# Nanobody variants against acylphosphatase

The target, acylphosphatase: MSDGAGHDAAVRVHVTVSGMVQGVGYRYFTVTEARKLGLAGWVRNLMNGDVELEAQGARSDVAMLISRLKLGPAWSDVHRVAVDETPLRGDDNGFRVRGY

The starting nanobody, numbered sequentially along the chain: QVQLQESGGGLVQPGGSLRLSCAASGFTFSEYAMSWVRQAPGEGREWVSAISQGHGVKQYADSVKGRFTIARDNVKNTLYLLMDSLKSDDTAVYYCAKLDLVITRGRLELIDSWGQGTQVTVSS

All structures and binding outcomes described here were computed predictions, and none was measured experimentally.

## Q to G at position 53

In the starting design, which served as the first reference, binder residue Q53 in CDR2 rested against the target's D8 and S60. The glycine variant was predicted to be affinity-enhancing and became the reference.

The G53 backbone formed a hydrogen bond to target S60. Elsewhere in the binder, S52 gained a hydrogen bond to target D61 and A33 met target S60, although L99 eased away from target M64. Removing the side chain probably let the loop settle closer to the target helix.

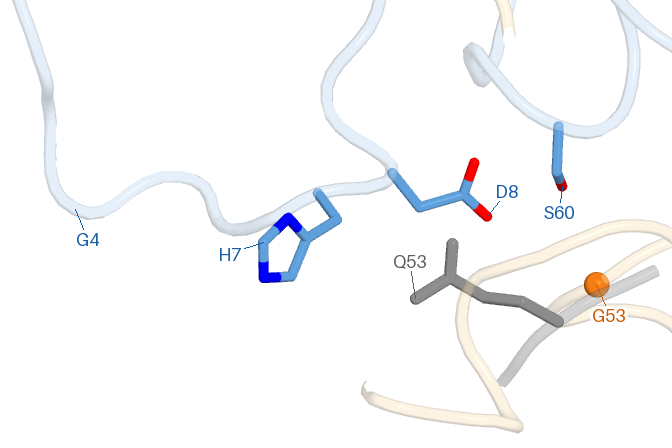
Q to G at position 53, with the old side chain gray, the new residue orange, and target G4, H7, D8 and S60 blue. The close-ups each come from a single predicted structure, whose polar contacts are dashed; a bond that most other predictions lack is treated as absent in the text.

## L to N at position 99

Binder L99, in CDR3, only grazed target M64 and S67. With asparagine there, interaction was predicted to be strongly disfavoured, and the reference was kept. No reliable binding arrangement emerged. The leucine's light contacts hardly explained so large a loss, though it may have supported the shape of its own loop.

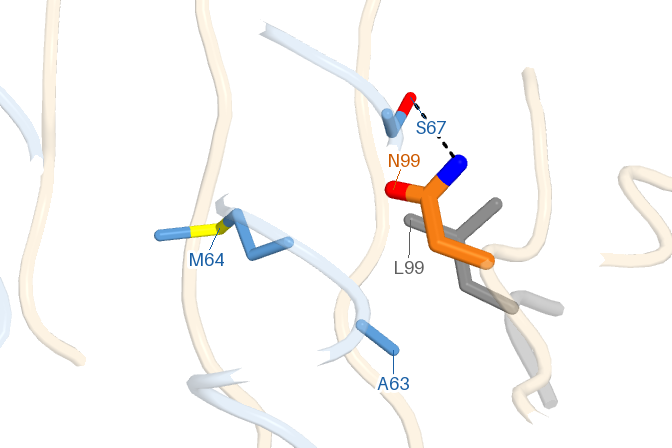
L to N at position 99, beside target A63, M64 and S67.

## A to V at position 50

Binder A50, in CDR2, lay against target M64. According to the model, valine likely diminished binding, and it was not retained.

V50 still touched M64, but the binder lost the hydrogen bonds from S52 and G53, along with the contact between A33 and target S60. Branching close to the backbone may have nudged the loop aside without providing any compensating contact.

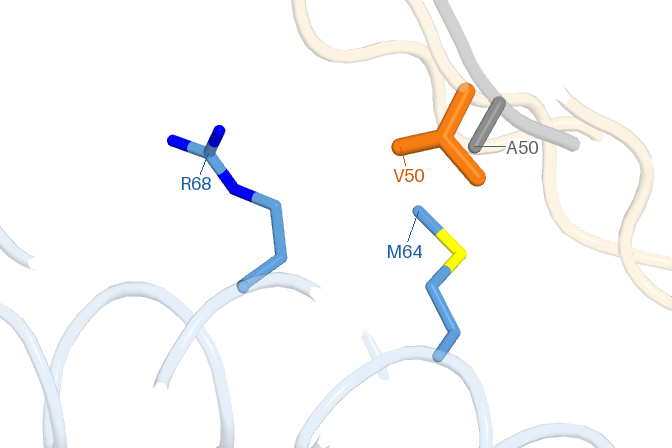
A to V at position 50, beside target M64 and R68.

## G to R at position 54

Binder G54, in CDR2, made only marginal contact with target D8. The arginine variant's modelled grip was tighter than before, and this design became the reference.

R54 lay against target A5 and D8 and hydrogen-bonded to D8 through its backbone. Binder H55 gained a hydrogen bond to target D61, while binder Y32 lost one to target H7. The benefit probably came from fuller engagement of the target's N-terminal loop, since no salt bridge appeared.

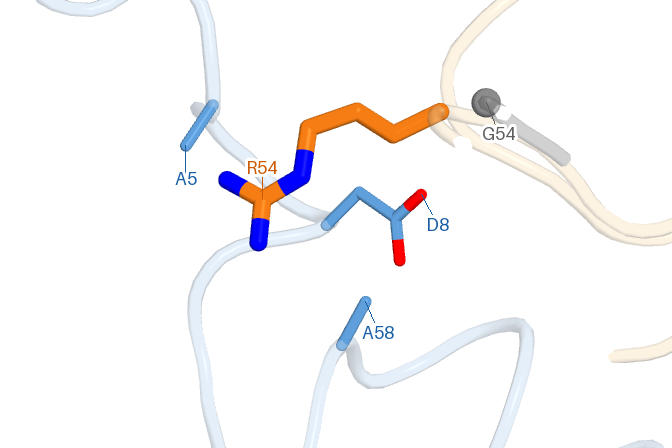
G to R at position 54, near target A5, D8 and A58.

## A to W at position 50

In this reference, binder A50 only brushed target M64. The tryptophan variant was computed to be affinity-enhancing and was carried forward.

W50 spread across target M64, R68 and L71 and hydrogen-bonded to S67. Binder V57 and Q59 gained contact with target K36, although binder S52 lost its hydrogen bond to target D61. Unlike valine, the broad indole ring apparently reached enough of the helix to repay the adjustments around it.

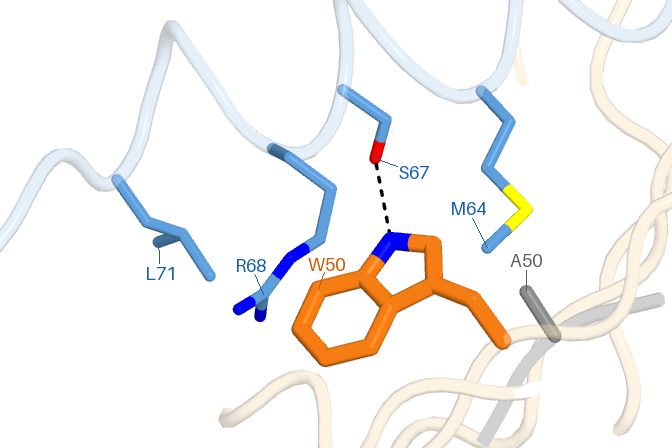
A to W at position 50, with target M64, S67, R68 and L71.

## Q to D at position 59

Binder Q59, in CDR2, hydrogen-bonded to target E33 and also touched K36, M64 and R68. With aspartate in its place, the predicted interaction was heavily disfavoured, so the reference stood. The model could not place this design with confidence. A shorter, negatively charged side chain may have given up the hydrogen bond and repelled E33.

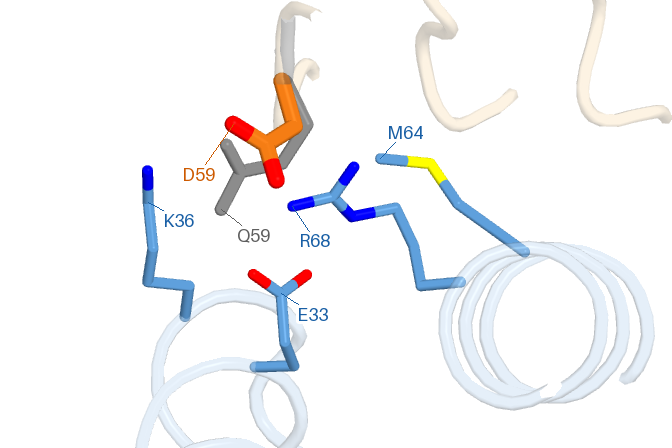
Q to D at position 59, overlaid on the reference pose with target E33, K36, M64 and R68.

## L to M at position 99

Binder L99 sat at the edge of contact with target A63, M64 and S67. The calculation indicated that methionine likely diminished binding greatly, and leucine stayed. No dependable complex was obtained. Because methionine is also hydrophobic, the result suggested that leucine's particular shape mattered.

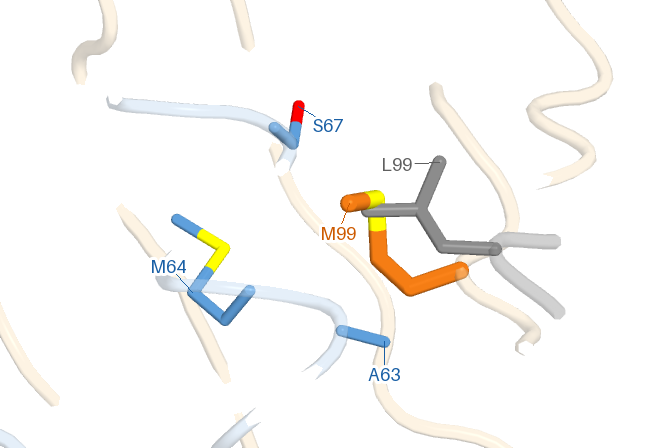
L to M at position 99, near target A63, M64 and S67.

## H to N at position 55

Binder H55, in CDR2, lightly touched target D61. The asparagine variant's predicted grip was about as tight as before, and the reference was unchanged.

N55 touched D61 just as lightly, so either polar side chain seemed acceptable. Contacts from binder E31 to target H7 and from binder Q59 to target K36 lapsed at little apparent cost.

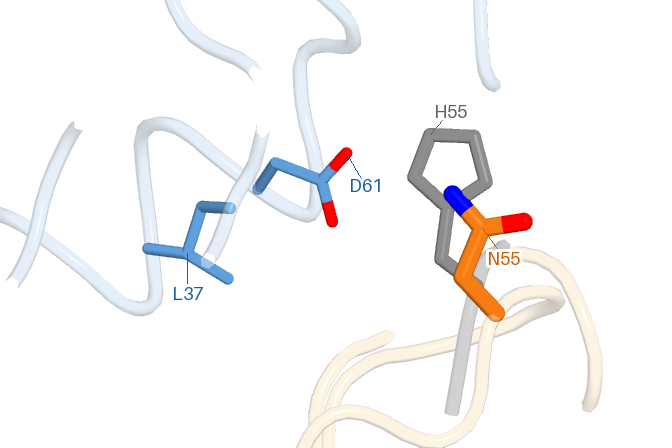
H to N at position 55, beside target L37 and D61.

## L to V at position 99

Binder L99, which skimmed target A63, M64 and S67, was shortened to valine. This variant was predicted to be sharply affinity-lowering and was set aside. Its position on the target was uncertain. Valine branches earlier and reaches less far, so it may have been unable to fill the space that leucine occupied.

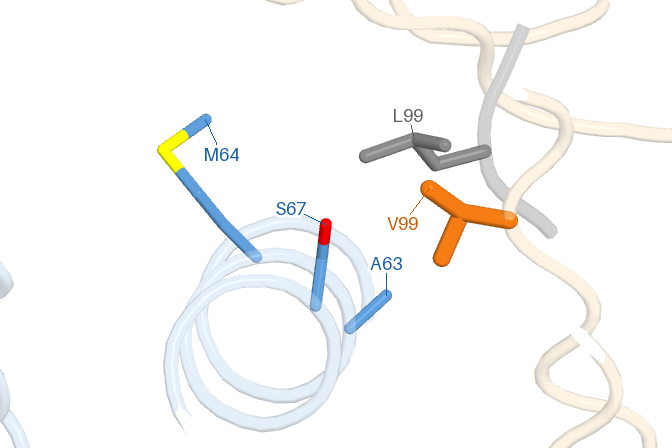
L to V at position 99, with target A63, M64 and S67.

## D to S at position 100

Binder D100, in CDR3, had no consistent contact with the target. Under the serine mutation, the computed interaction was essentially unaffected, and aspartate was kept.

S100 brushed target D8, R59, S60 and A63. Binder A33 and Q59 gained hydrogen bonds to target S60 and R68, respectively, but other contacts disappeared, including that of binder L101 with target V62. The gains and losses plausibly cancelled.

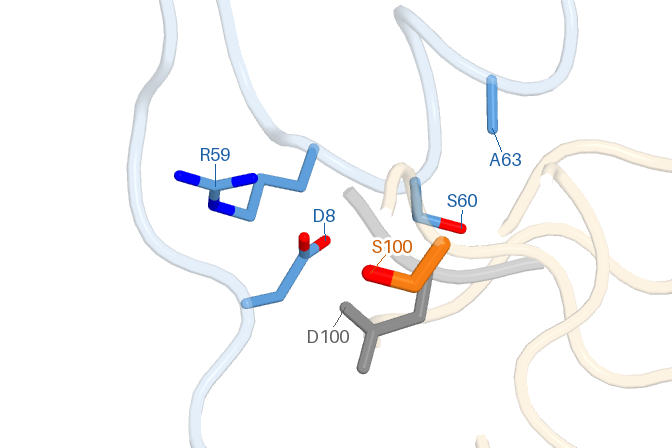
D to S at position 100, with the old binder overlaid on the new pose beside target D8, R59, S60 and A63.

## S to F at position 52

Binder S52, in CDR2, made glancing contact with target L37, D61 and M64. By the model's account, phenylalanine likely weakened binding severely, and the reference remained. No trustworthy pose resulted. The aromatic ring was probably too large for a place where the loop ran close to the helix.

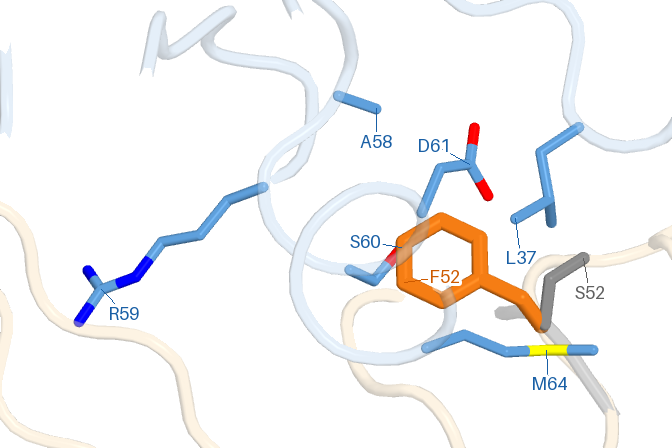
S to F at position 52, overlaid on the reference pose near target L37, S60, D61 and M64.

## K to D at position 58

Binder K58, in CDR2, scarcely reached target K36. The aspartate variant's computed grip was neither appreciably tighter nor looser, and the mutation was not adopted.

D58 made a backbone hydrogen bond to K36 but no salt bridge. Exposure to water may have left little to gain from reversing the charge.

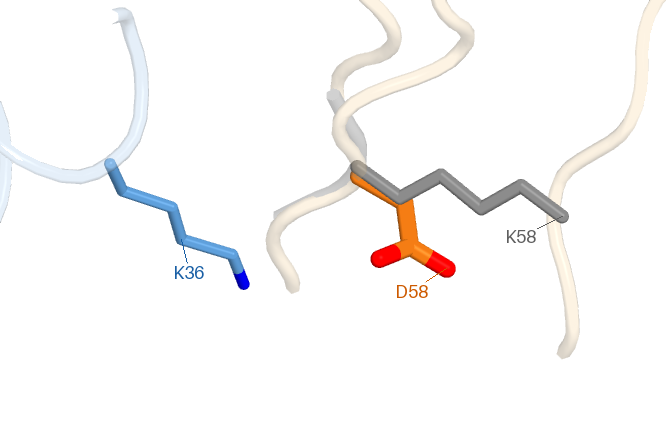
K to D at position 58, beside target K36.

## L to W at position 108

Binder L108, in CDR3, nestled against the target strand residues V13, V83, D84 and E85, and shared a backbone-to-backbone hydrogen bond with V83. The tryptophan variant was modelled as strongly affinity-lowering and was dropped.

The binder shifted, leaving W108 in only faint contact with target R59, and binder L101 lost its packing against that residue. The ring probably could not fit where leucine had sat.

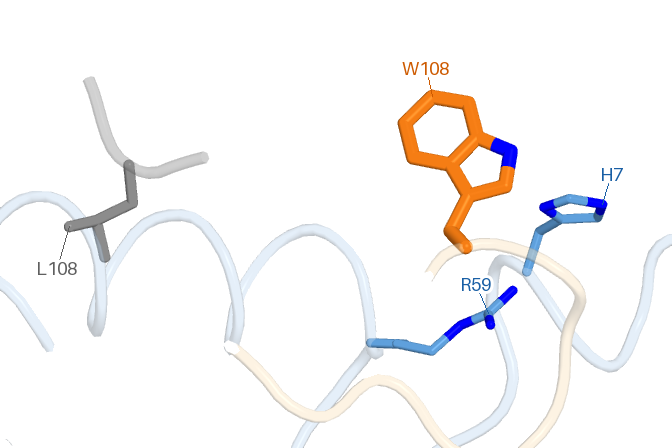
L to W at position 108, with the old binder overlaid on the new pose near target H7 and R59.

## L to S at position 110

Binder L110, in CDR3, covered target A63, I66 and S67. With serine there, interaction was expected to be greatly disfavoured, and the reference held. The model settled on no convincing complex. A small polar residue presumably could not replace leucine on this largely nonpolar patch of helix.

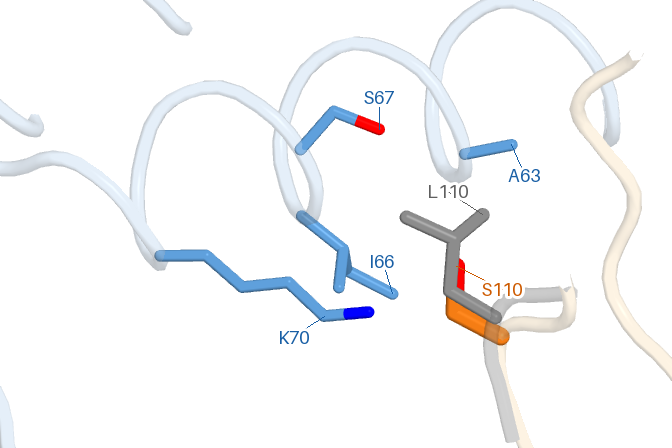
L to S at position 110, with target A63, I66, S67 and K70.

## L to G at position 99

Binder L99, in slight contact with target A63, M64 and S67, was replaced by glycine. The prediction was that this likely diminished binding drastically, so leucine remained.

Again the binder could not be placed reliably. Together with asparagine, methionine and valine, glycine pointed to a structural role for leucine in CDR3, although the target contacts alone could not establish one.

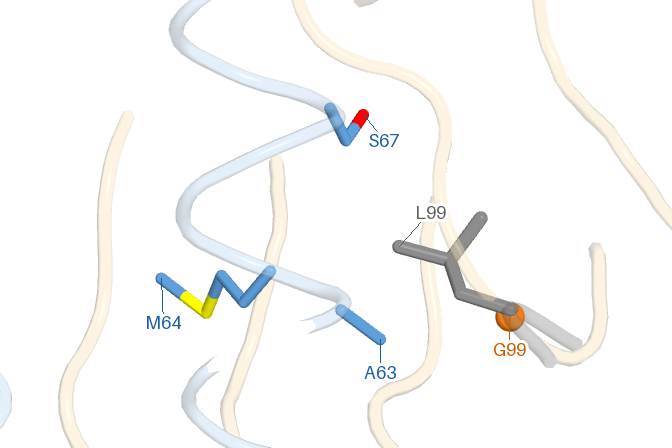
L to G at position 99, overlaid on the reference pose with target A63, M64 and S67.

## V to N at position 57

Binder V57, in CDR2, leaned on target K36 and L37. The asparagine variant's predicted grip was tighter, and it became the reference.

N57 stayed against L37 and added hydrogen bonds to the L37 backbone and to target D61. Binder A33 and S52 gained contact with target S60, while binder Q59 lost its packing on target E33. The amide appeared to suit this site by bridging polar groups on two helices.

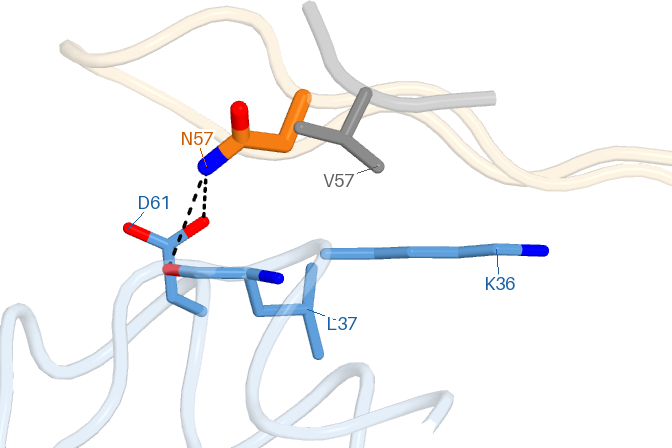
V to N at position 57, beside target K36, L37 and D61.

## Y to A at position 32

Binder Y32, in CDR1, rested on target H7. The alanine variant was computed to be steeply affinity-lowering and was not carried forward.

A32 merely grazed target S60. New contacts arose elsewhere, including a backbone hydrogen bond from binder E31 to S60, but binder S52 lost its hold on target S60 and D61. The tyrosine ring may have both held H7 and helped to align the neighbouring loop.

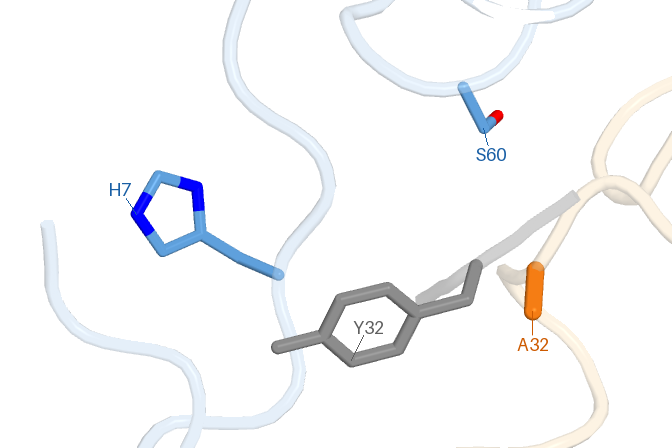
Y to A at position 32, near target H7 and S60.

## R to P at position 107

Binder R107, in CDR3, formed a salt bridge with target D84 while lying near the like-charged target R80. Under the proline mutation, the modelled interaction was strongly disfavoured, and arginine was retained.

P107 only skimmed target V83 and D84. Binder E31 also lost its hydrogen bond to the target H7 backbone, and binder S52 lost packing on target S60 and D61. The salt bridge probably outweighed any repulsion from R80, though proline may also have distorted the loop.

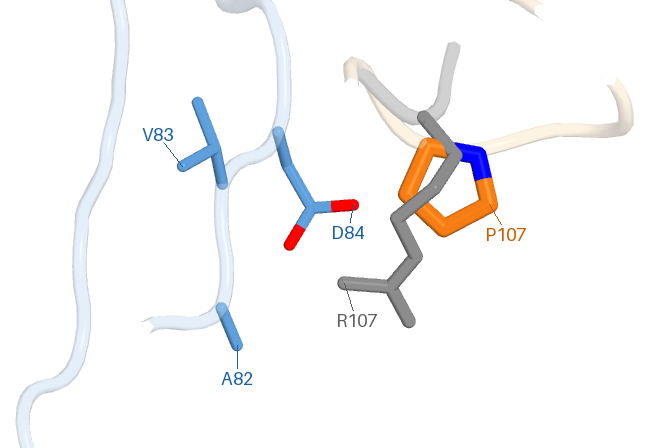
R to P at position 107, beside target A82, V83 and D84.

## The resulting design and the target's preferences

The best design overall had this sequence: QVQLQESGGGLVQPGGSLRLSCAASGFTFSEYAMSWVRQAPGEGREWVSWISGRHGNKQYADSVKGRFTIARDNVKNTLYLLMDSLKSDDTAVYYCAKLDLVITRGRLELIDSWGQGTQVTVSS

It combined A to W at position 50, Q to G at position 53, G to R at position 54 and V to N at position 57. Its predicted binding was far better than that of the starting design, and its interface was modelled with confidence.

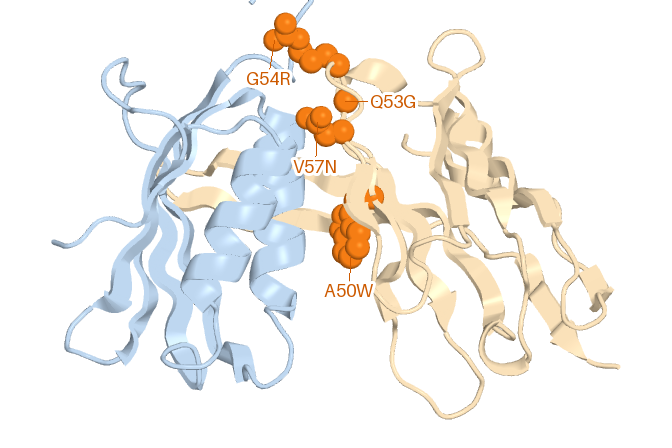
The whole final complex, with the target pale blue, the binder pale orange and the side chains that differ from the start as orange spheres.

The predictions favoured a binder that covered the target helix from R59 to L71 with nonpolar side chains, chiefly W50, L101 and L110. Around target S60 and D61, they favoured small residues and hydrogen-bonding groups, supplied by binder S52, G53 and N57. The target's N-terminal loop was best met by the aromatic binder Y32 on H7 and by binder R54 on D8. Along the target strand, the preferred binder residues were a leucine at 108 beside V83 and a positively charged arginine at 107 opposite D84.

The predictions also favoured keeping the binder's neutral amide at 59 and its leucine at 99, where every replacement tried was costly despite sparse target contact. They argued against large rings at 52 and 108, valine at 50, aspartate at 59, proline at 107 and small side chains at 32 and 110. Binder positions 55, 58 and 100 each tolerated the one substitution tried, with no clear predicted gain.